Substitutions in an antibody Fv against a Verrucomicrobiota anti-sigma factor antagonist

Target, the anti-sigma factor antagonist from Verrucomicrobiota (possibly one domain of it): MIEIERPIFSLARRREMHHSRLLTNMSLPSPRNVLPLEGQIDLNVSAKVADSLAQLIKEKPARLVVDLSGVNYIDSSGLAVLINGMRDMEDFGGIFILAGVRDEVRPILESARLENFFLIFPSVDEALAAP

Starting Fv (each chain numbered sequentially; H: marks heavy, L: light, and target residues have no prefix): VH: DVQLQESGPSLVKPSQTLSLTCSVTGDSSPYLRWSWIRKFPGNRLEYMGYVINDGYLYYNPSLKSRISITRDTSKNQYYLDLNSVTTEDTATYYCANGFLRYWGQGTLVTVSA VL: DIVLTQSPATLSVTPGNSVSLSCRASQSVNDNLHWYQQKSHESPRLLIKFASTLLSGIPSRFSGSGSGTDFTLSINSVETEDFGMYFCQQRQGNHVTFGGGTKLEIK

Co-folded model of the target and the binder:
Amino acid sequence: MIEIERPIFSLARRREMHHSRLLTNMSLPSPRNVLPLEGQIDLNVSAKVADSLAQLIKEKPARLVVDLSGVNYIDSSGLAVLINGMRDMEDFGGIFILAGVRDEVRPILESARLENFFLIFPSVDEALAAP
Amino acid sequence: DVQLQESGPSLVKPSQTLSLTCSVTGDSSPYLRWSWIRKFPGNRLEYMGYVINDGYLYYNPSLKSRISITRDTSKNQYYLDLNSVTTEDTATYYCANGFLRYWGQGTLVTVSA
Amino acid sequence: DIVLTQSPATLSVTPGNSVSLSCRASQSVNDNLHWYQQKSHESPRLLIKFASTLLSGIPSRFSGSGSGTDFTLSINSVETEDFGMYFCQQRQGNHVTFGGGTKLEIK
Repeated sequence: MIEIERPIFSLARRREMHHSRLLTNMSLPSPRNVLPLEGQIDLNVSAKVADSLAQLIKEKPARLVVDLSGVNYIDSSGLAVLINGMRDMEDFGGIFILAGVRDEVRPILESARLENFFLIFPSVDEALAAP
Repeated sequence: DVQLQESGPSLVKPSQTLSLTCSVTGDSSPYLRWSWIRKFPGNRLEYMGYVINDGYLYYNPSLKSRISITRDTSKNQYYLDLNSVTTEDTATYYCANGFLRYWGQGTLVTVSA
Repeated sequence: DIVLTQSPATLSVTPGNSVSLSCRASQSVNDNLHWYQQKSHESPRLLIKFASTLLSGIPSRFSGSGSGTDFTLSINSVETEDFGMYFCQQRQGNHVTFGGGTKLEIK
């Protein structure tokens, strides 16, 4: 059985430097939309991932980052969820980013001919910081 | 439901900077990506780059040393600067949004001595 | 560099007849291939996204097919308003390219 824990949302929002005072840094994006995933993304998990993506995409974020740094395997059901997320983001002009693709997953993307289909960054920090 | 309009000079001399403005009116709230595209004589289209509402930028590598795309979100305006132009930059310039669904009418820019 | 080759460069047709326009990619673009129409003195209009999805408001005589490297735009029973240029366009990540176009003209 290839089953993983629920996806864990990671708040990409930086520690509040402003808990007692506000910083006027206008460079921070609007609400960060990072979906951290871990473990193996297979059929049972893909439905939950799709639901989590749908909730994030409903807000129409400028960027949606799927953090794959904790993912060691993804099957065709997981890939389909990512493809559909990219298509949904493209419809309103947002960008869909995969971050932290591990060496165990990269060949899976390559064999499915998806390594150039997605916008891929080495890390979530790079995906969020890109100008 | 959204309208885009390019504006700027129709004639630019070689080595100068080509500067264009895309003005957006109507309901732009569903669309976050604003692109610049140009069409050369002979009907060749070239994607130049984009900006999204949070400031993320992409530039076509062939133009990266010369191109700048910026925005003023308070005016709902998007800007193209192309430095050091040559006659090969003569084209009709378009702005577009979203999935390249809505395009401006285009503005012909001629680069000539 | 993904090159999109459109053929034929010019296609002459009598209104009422059907046509097919070809777009071939130099490497797989999956279904991330889109079709535009541009009439004289107009801006491009998106007809079909993701190879086969017809945009709202586009006449049903237009359809698209294909995946990977070989794509076709079909126009069933061409009308006089259909003459103009047709472009395919691909996107892989941020890599966006257009085909060279097919001119559809009256025979």

All structures and outcomes here are computed predictions, and none has been tested in the lab.

1. The starting Fv is the first template, and the first substitution is H:Y56I in CDR-H2. The tyrosine lies against R63 and I95 on the target's strands and A130 and P131 at its C-terminal end. Predicted binding is much weaker, so the template stays. The model cannot place this design with confidence, leaving no new contacts to read. A broad ring probably spans this patch better than a short, branched side chain.

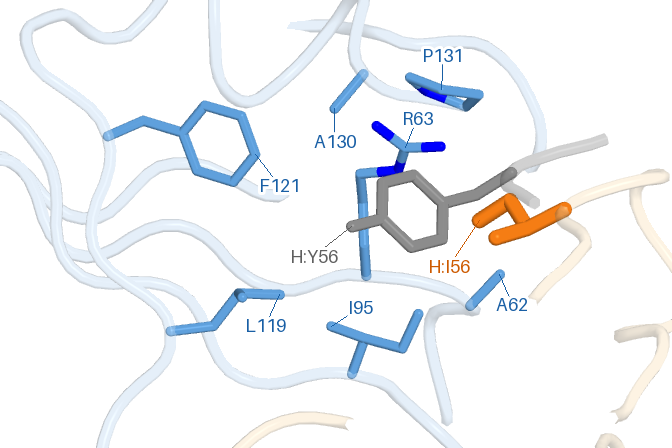
H:Y56I beside R63, I95, A130 and P131, with the old side chain gray, the new one orange and target residues blue. Throughout, dashed lines are the polar contacts of just the one model drawn; the text counts only contacts that most of the models share.

2. Next door, H:G55S replaces a glycine that only grazes P131. The design scores far below the template and is dropped. Again no reliable pose emerges. With so little direct contact at stake, the likelier cause is the backbone: glycine allows turn geometries that are costly for other residues, and CDR-H2 may depend on one.

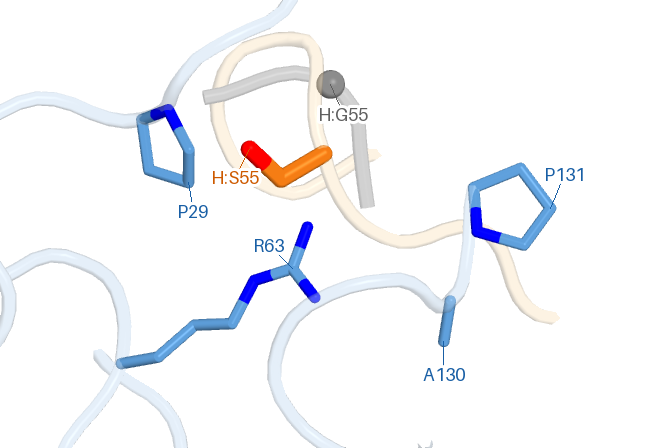
H:G55S laid onto the template's pose, near R63, A130 and P131.

3. L:N30I changes a CDR-L1 asparagine that hydrogen bonds to the backbone of R113 and rests on F117. Predicted binding is improved, and this design becomes the template. The isoleucine gives up the hydrogen bond and sits against both L114 and F117. These are hydrophobic loop residues, so covering them with a nonpolar side chain plausibly gains more than the polar contact was worth.

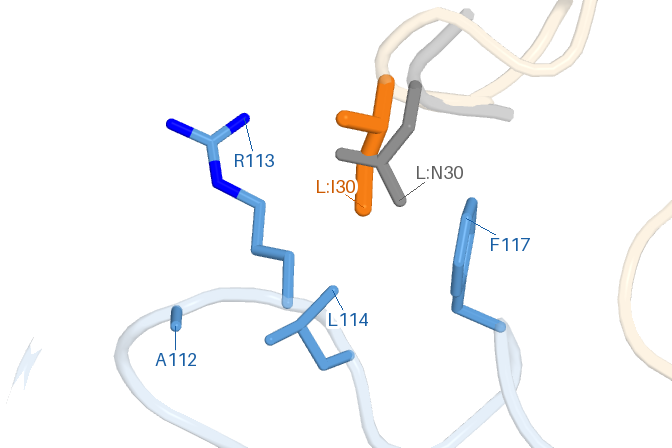
L:N30I with target residues R113, L114 and F117.

4. In CDR-H1, H:L32P replaces a leucine whose contact in the current template is F92. This is predicted to boost binding greatly, and it is carried forward alongside L:N30I. The proline nestles against A62, F92 and G93. Meanwhile H:Y31 comes onto F92, and L:N32 forms a hydrogen bond to E90. Proline's compact ring may fit closely where the target's helix gives way to a glycine-rich loop, and its restricted backbone may hold CDR-H1 in a useful shape.

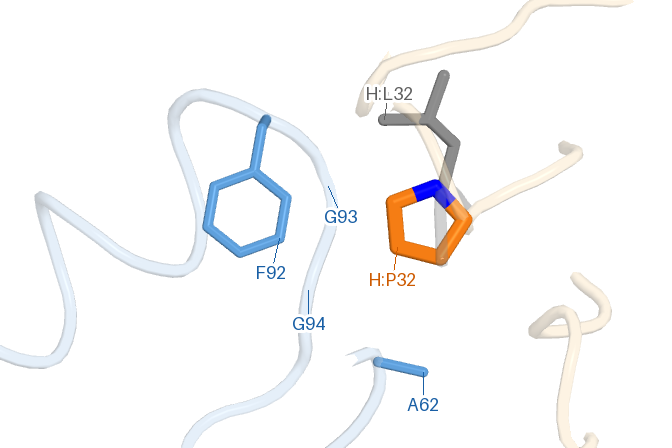
H:L32P with A62, F92, G93 and G94.

5. H:I52V trims a methyl group from a CDR-H2 residue that leans on A62 and I95. Predicted binding is essentially unchanged, and the template keeps isoleucine. Valine reaches the same partners, although L:I30 slips off L114 elsewhere. Either branched hydrophobic side chain seems sufficient here.

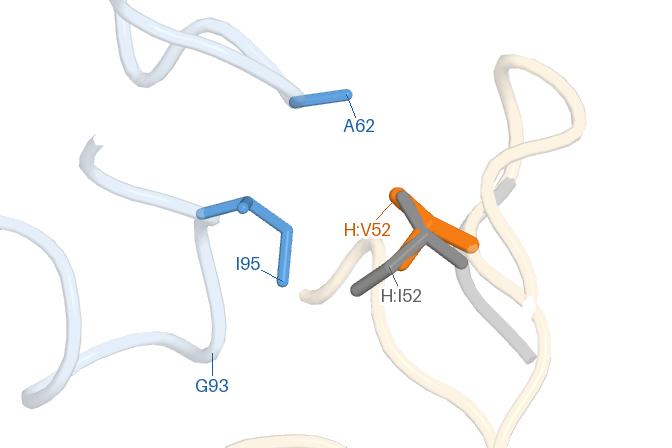
H:I52V with A62, G93 and I95.

6. L:K49L alters a framework lysine that forms a salt bridge with D91 on the target's helix. The substitution is expected to hurt badly and is not kept. Leucine hardly reaches D91 and cannot offset its charge. The backbone hydrogen bond from H:L57 to P131 also disappears, as does the contact of L:N32 with F117. The salt bridge probably helps seat the whole Fv, a reminder that framework residues can be part of the binding site.

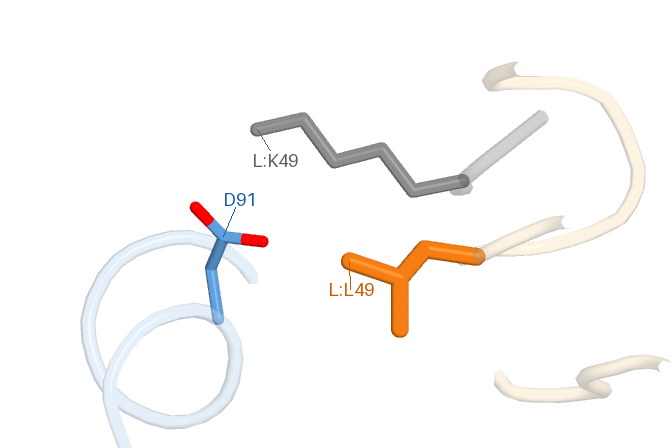
L:K49L next to D91.

7. This design combines H:Y56H and L:I30L. In the template, the tyrosine covers R63, I95, A130 and P131, while the isoleucine touches L114 and F117. The pair scores level with the template, and neither substitution is adopted. Histidine stays on I95 and P131 and adds a hydrogen bond to the P131 backbone, while leucine retains only F117. Packing of L:N32 on F117 and L:R91 on E90 is lost. Both replacements preserve the general character of the side chain, which may explain the tolerance, though a gain from one could mask a loss from the other.

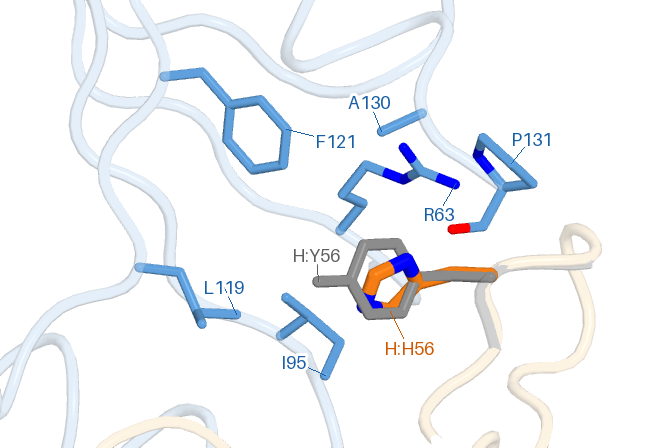
H:Y56H with R63, I95, A130 and P131.

8. H:Y56I returns, now on the template carrying L:N30I and H:L32P, where the tyrosine still meets R63, I95, A130 and P131. Predicted binding is reduced, so tyrosine stays. This time there is a pose to inspect: isoleucine touches R63, I95 and P131 but misses A130. Across the interface, L:R91 no longer packs against E90 and L:Q92 leaves N116. The drop is smaller than in design 1, perhaps because the rest of the interface now holds better, but both results suggest that hydrophobicity alone cannot replace the ring.

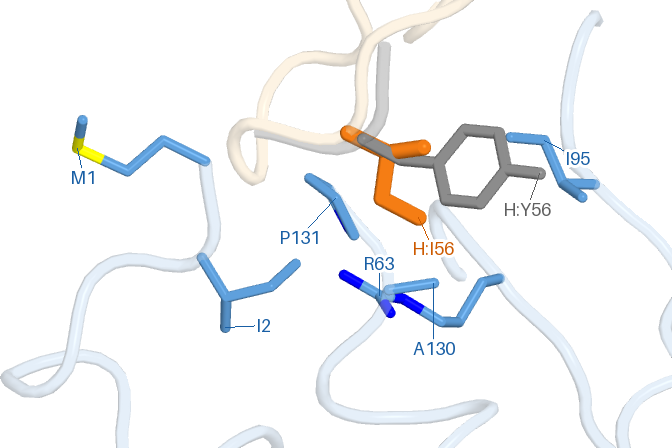
H:Y56I with the template laid onto the new pose, showing R63, I95, A130 and P131.

9. L:F50S removes a CDR-L2 ring that lies against R87. The design scores about the same as the template, which is retained. Serine makes only marginal contact with R87, and the hydrogen bond from L:N32 to E90 goes too. An aromatic ring on an arginine can look important in a structure, yet this one appears to contribute little.

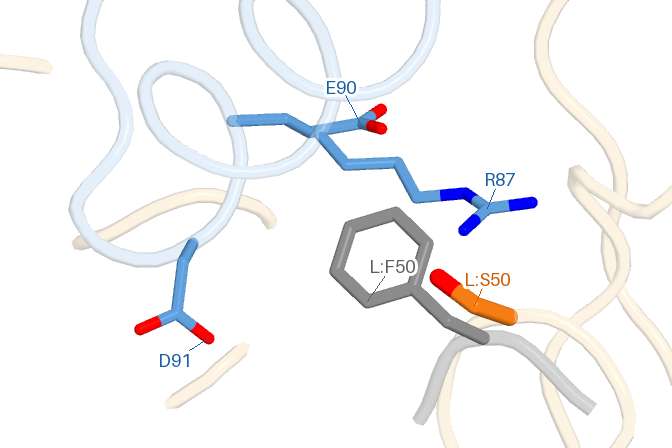
L:F50S with R87, E90 and D91.

10. In CDR-L3, L:Q92M swaps out a glutamine that rests on N116 and F117. It is expected neither to help nor to hurt, and the template is left as it is. Methionine keeps both partners, while H:P30 picks up K60 and L:I30 loses L114. The glutamine's amide seems dispensable, since a nonpolar side chain of similar length does as well.

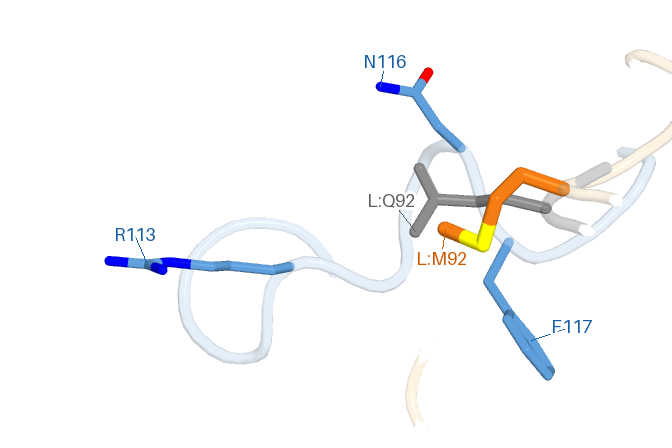
L:Q92M with R113, N116 and F117.

11. H:Y56N and L:R91E are made together. The tyrosine covers the patch from R63 and I95 to the C-terminus, and the CDR-L3 arginine lies against E90 and forms a salt bridge with it. Predicted binding is far weaker, and both are discarded. The model finds no dependable arrangement of the complex. Losing the ring and placing an acid beside E90 are both plausible causes, and this design cannot separate them.

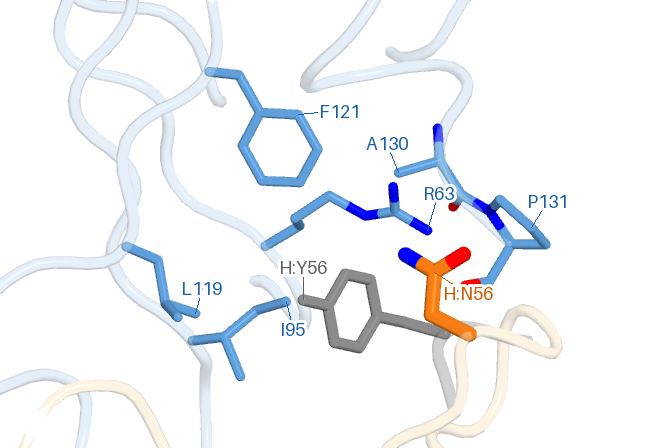
H:Y56N laid onto the template's pose, with R63, I95, A130 and P131.

12. L:R91D changes only that arginine, the salt bridge partner of E90. The design scores far below the template, so arginine remains. Its pose is too uncertain to give contacts, but repulsion between the new aspartate and E90 is a reasonable inference. An acid here is enough to do the damage alone, so L:R91E could account for design 11 regardless of H:Y56N.

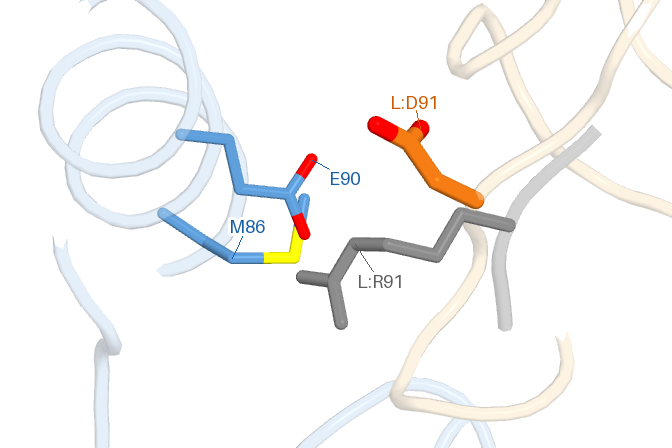
L:R91D laid onto the template's pose, near M86 and E90.

13. H:R33L replaces a CDR-H1 arginine that lies on G93 and hydrogen bonds to the backbone of G93 and G94. This is predicted to diminish binding and is not carried forward. Leucine touches G93 and I95 but cannot make those hydrogen bonds. CDR-H2 also loosens, with H:Y56 leaving I95 and A130 and H:L57 losing its bond to P131. Glycines leave their backbone accessible, so this loop likely suits a hydrogen bond donor better than a greasy side chain.

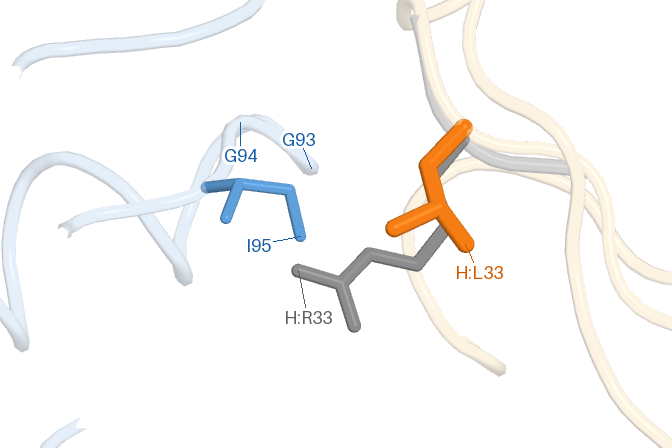
H:R33L with G93, G94 and I95.

14. H:G55S is tried again on the current template, where the glycine still only brushes P131. Predicted binding is sharply reduced, and the glycine stays. As in design 2, the Fv cannot be positioned with any certainty. The same result on two templates supports a need for glycine's flexibility or small size, though the contacts do not reveal the cause.

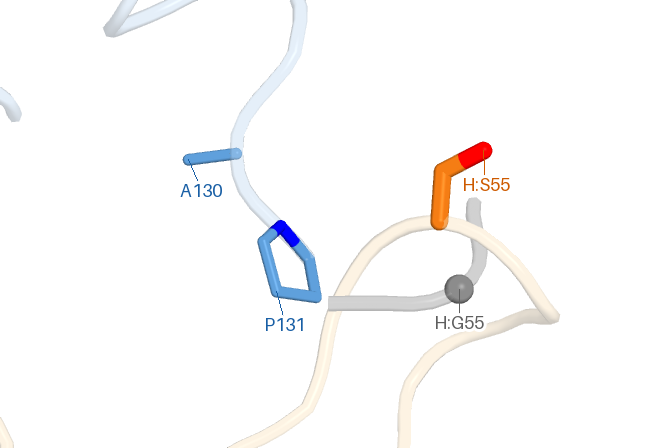
H:G55S near A130 and P131.

15. This design pairs H:F99N in CDR-H3 with L:Q92N in CDR-L3. The phenylalanine sits against E90, and the glutamine against N116 and F117. It scores above the template and takes its place, with both substitutions kept. H:N99 stays on E90 and adds a hydrogen bond to its backbone, whereas L:N92 only skims N116 and F117. The L:R91 salt bridge to E90 is lost, along with the contacts of L:I30 with L114 and L:N32 with F117. A polar amide may suit the acidic helix better than a phenyl ring, but neither substitution is tested alone, so the credit belongs to the pair. The lost salt bridge also suggests that design 12 suffers more from the added acid than from the missing ion pair.

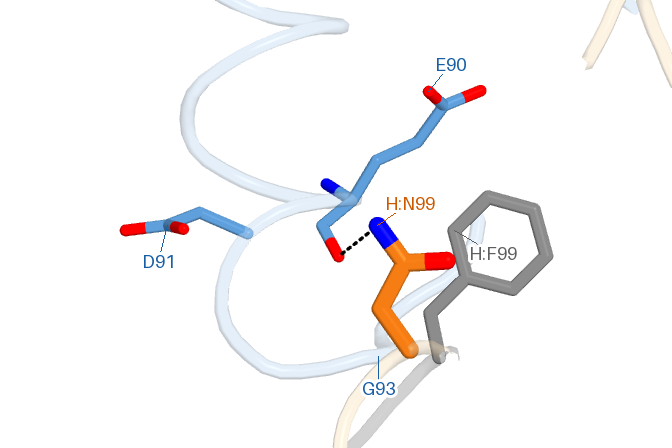
H:F99N with E90, D91 and G93.

16. H:D54Y replaces the CDR-H2 aspartate that forms a salt bridge with R63. Predicted binding is much weaker, and the template stands. Tyrosine makes only glancing contact with A62, while H:Y56 loses A130 and H:L57 loses its backbone bond to P131. The charge pair probably anchors this loop, and a bulky neutral ring does not stand in for it.

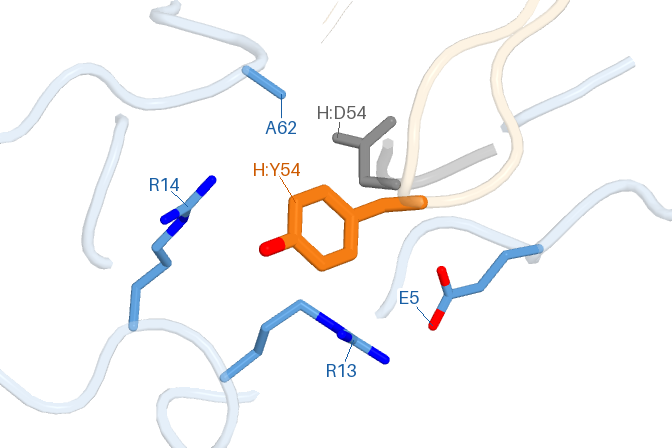
H:D54Y with the template laid onto the new pose, showing E5, R13, R14 and A62.

The best overall is design 15, which carries H:L32P, H:F99N, L:N30I and L:Q92N. It scores far above the starting Fv, and its interface is predicted with confidence.

Final Fv: VH: DVQLQESGPSLVKPSQTLSLTCSVTGDSSPYPRWSWIRKFPGNRLEYMGYVINDGYLYYNPSLKSRISITRDTSKNQYYLDLNSVTTEDTATYYCANGNLRYWGQGTLVTVSA VL: DIVLTQSPATLSVTPGNSVSLSCRASQSVIDNLHWYQQKSHESPRLLIKFASTLLSGIPSRFSGSGSGTDFTLSINSVETEDFGMYFCQQRNGNHVTFGGGTKLEIK

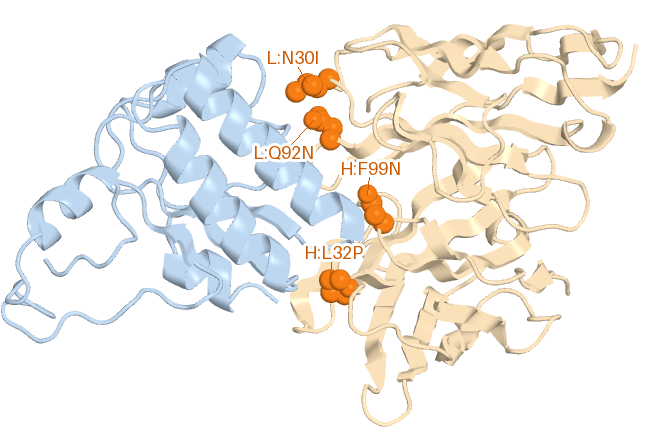
The final complex, with the target pale blue, the Fv pale orange and side chains that differ from the start as orange spheres.

For this target, the predictions favor complementary charges at separate points: an acid at H:54 for R63 and a base at L:49 for D91. L:D31 also pairs with R87, though it is never varied. Around E90 they favor polar or basic partners, as with H:N99, L:N32 and L:R91, bearing in mind that H:N99 is only tested together with L:N92. The backbone of G93 and G94 is best served by a donor such as H:R33.

For packing, they favor proline at H:32 against A62, F92 and G93, and a hydrophobic residue at L:30 against F117. H:56 prefers a ring over I95 and P131: tyrosine, or possibly histidine. There is more freedom at H:52, L:50 and L:92, where valine, serine and methionine, respectively, leave predicted binding about the same.

The substitutions to avoid are an acid at L:91, neutral replacements for H:D54 or L:K49, leucine in place of H:R33, and isoleucine at H:56. H:G55 is best left alone, since even serine is predicted to be very costly at this position that scarcely touches the target.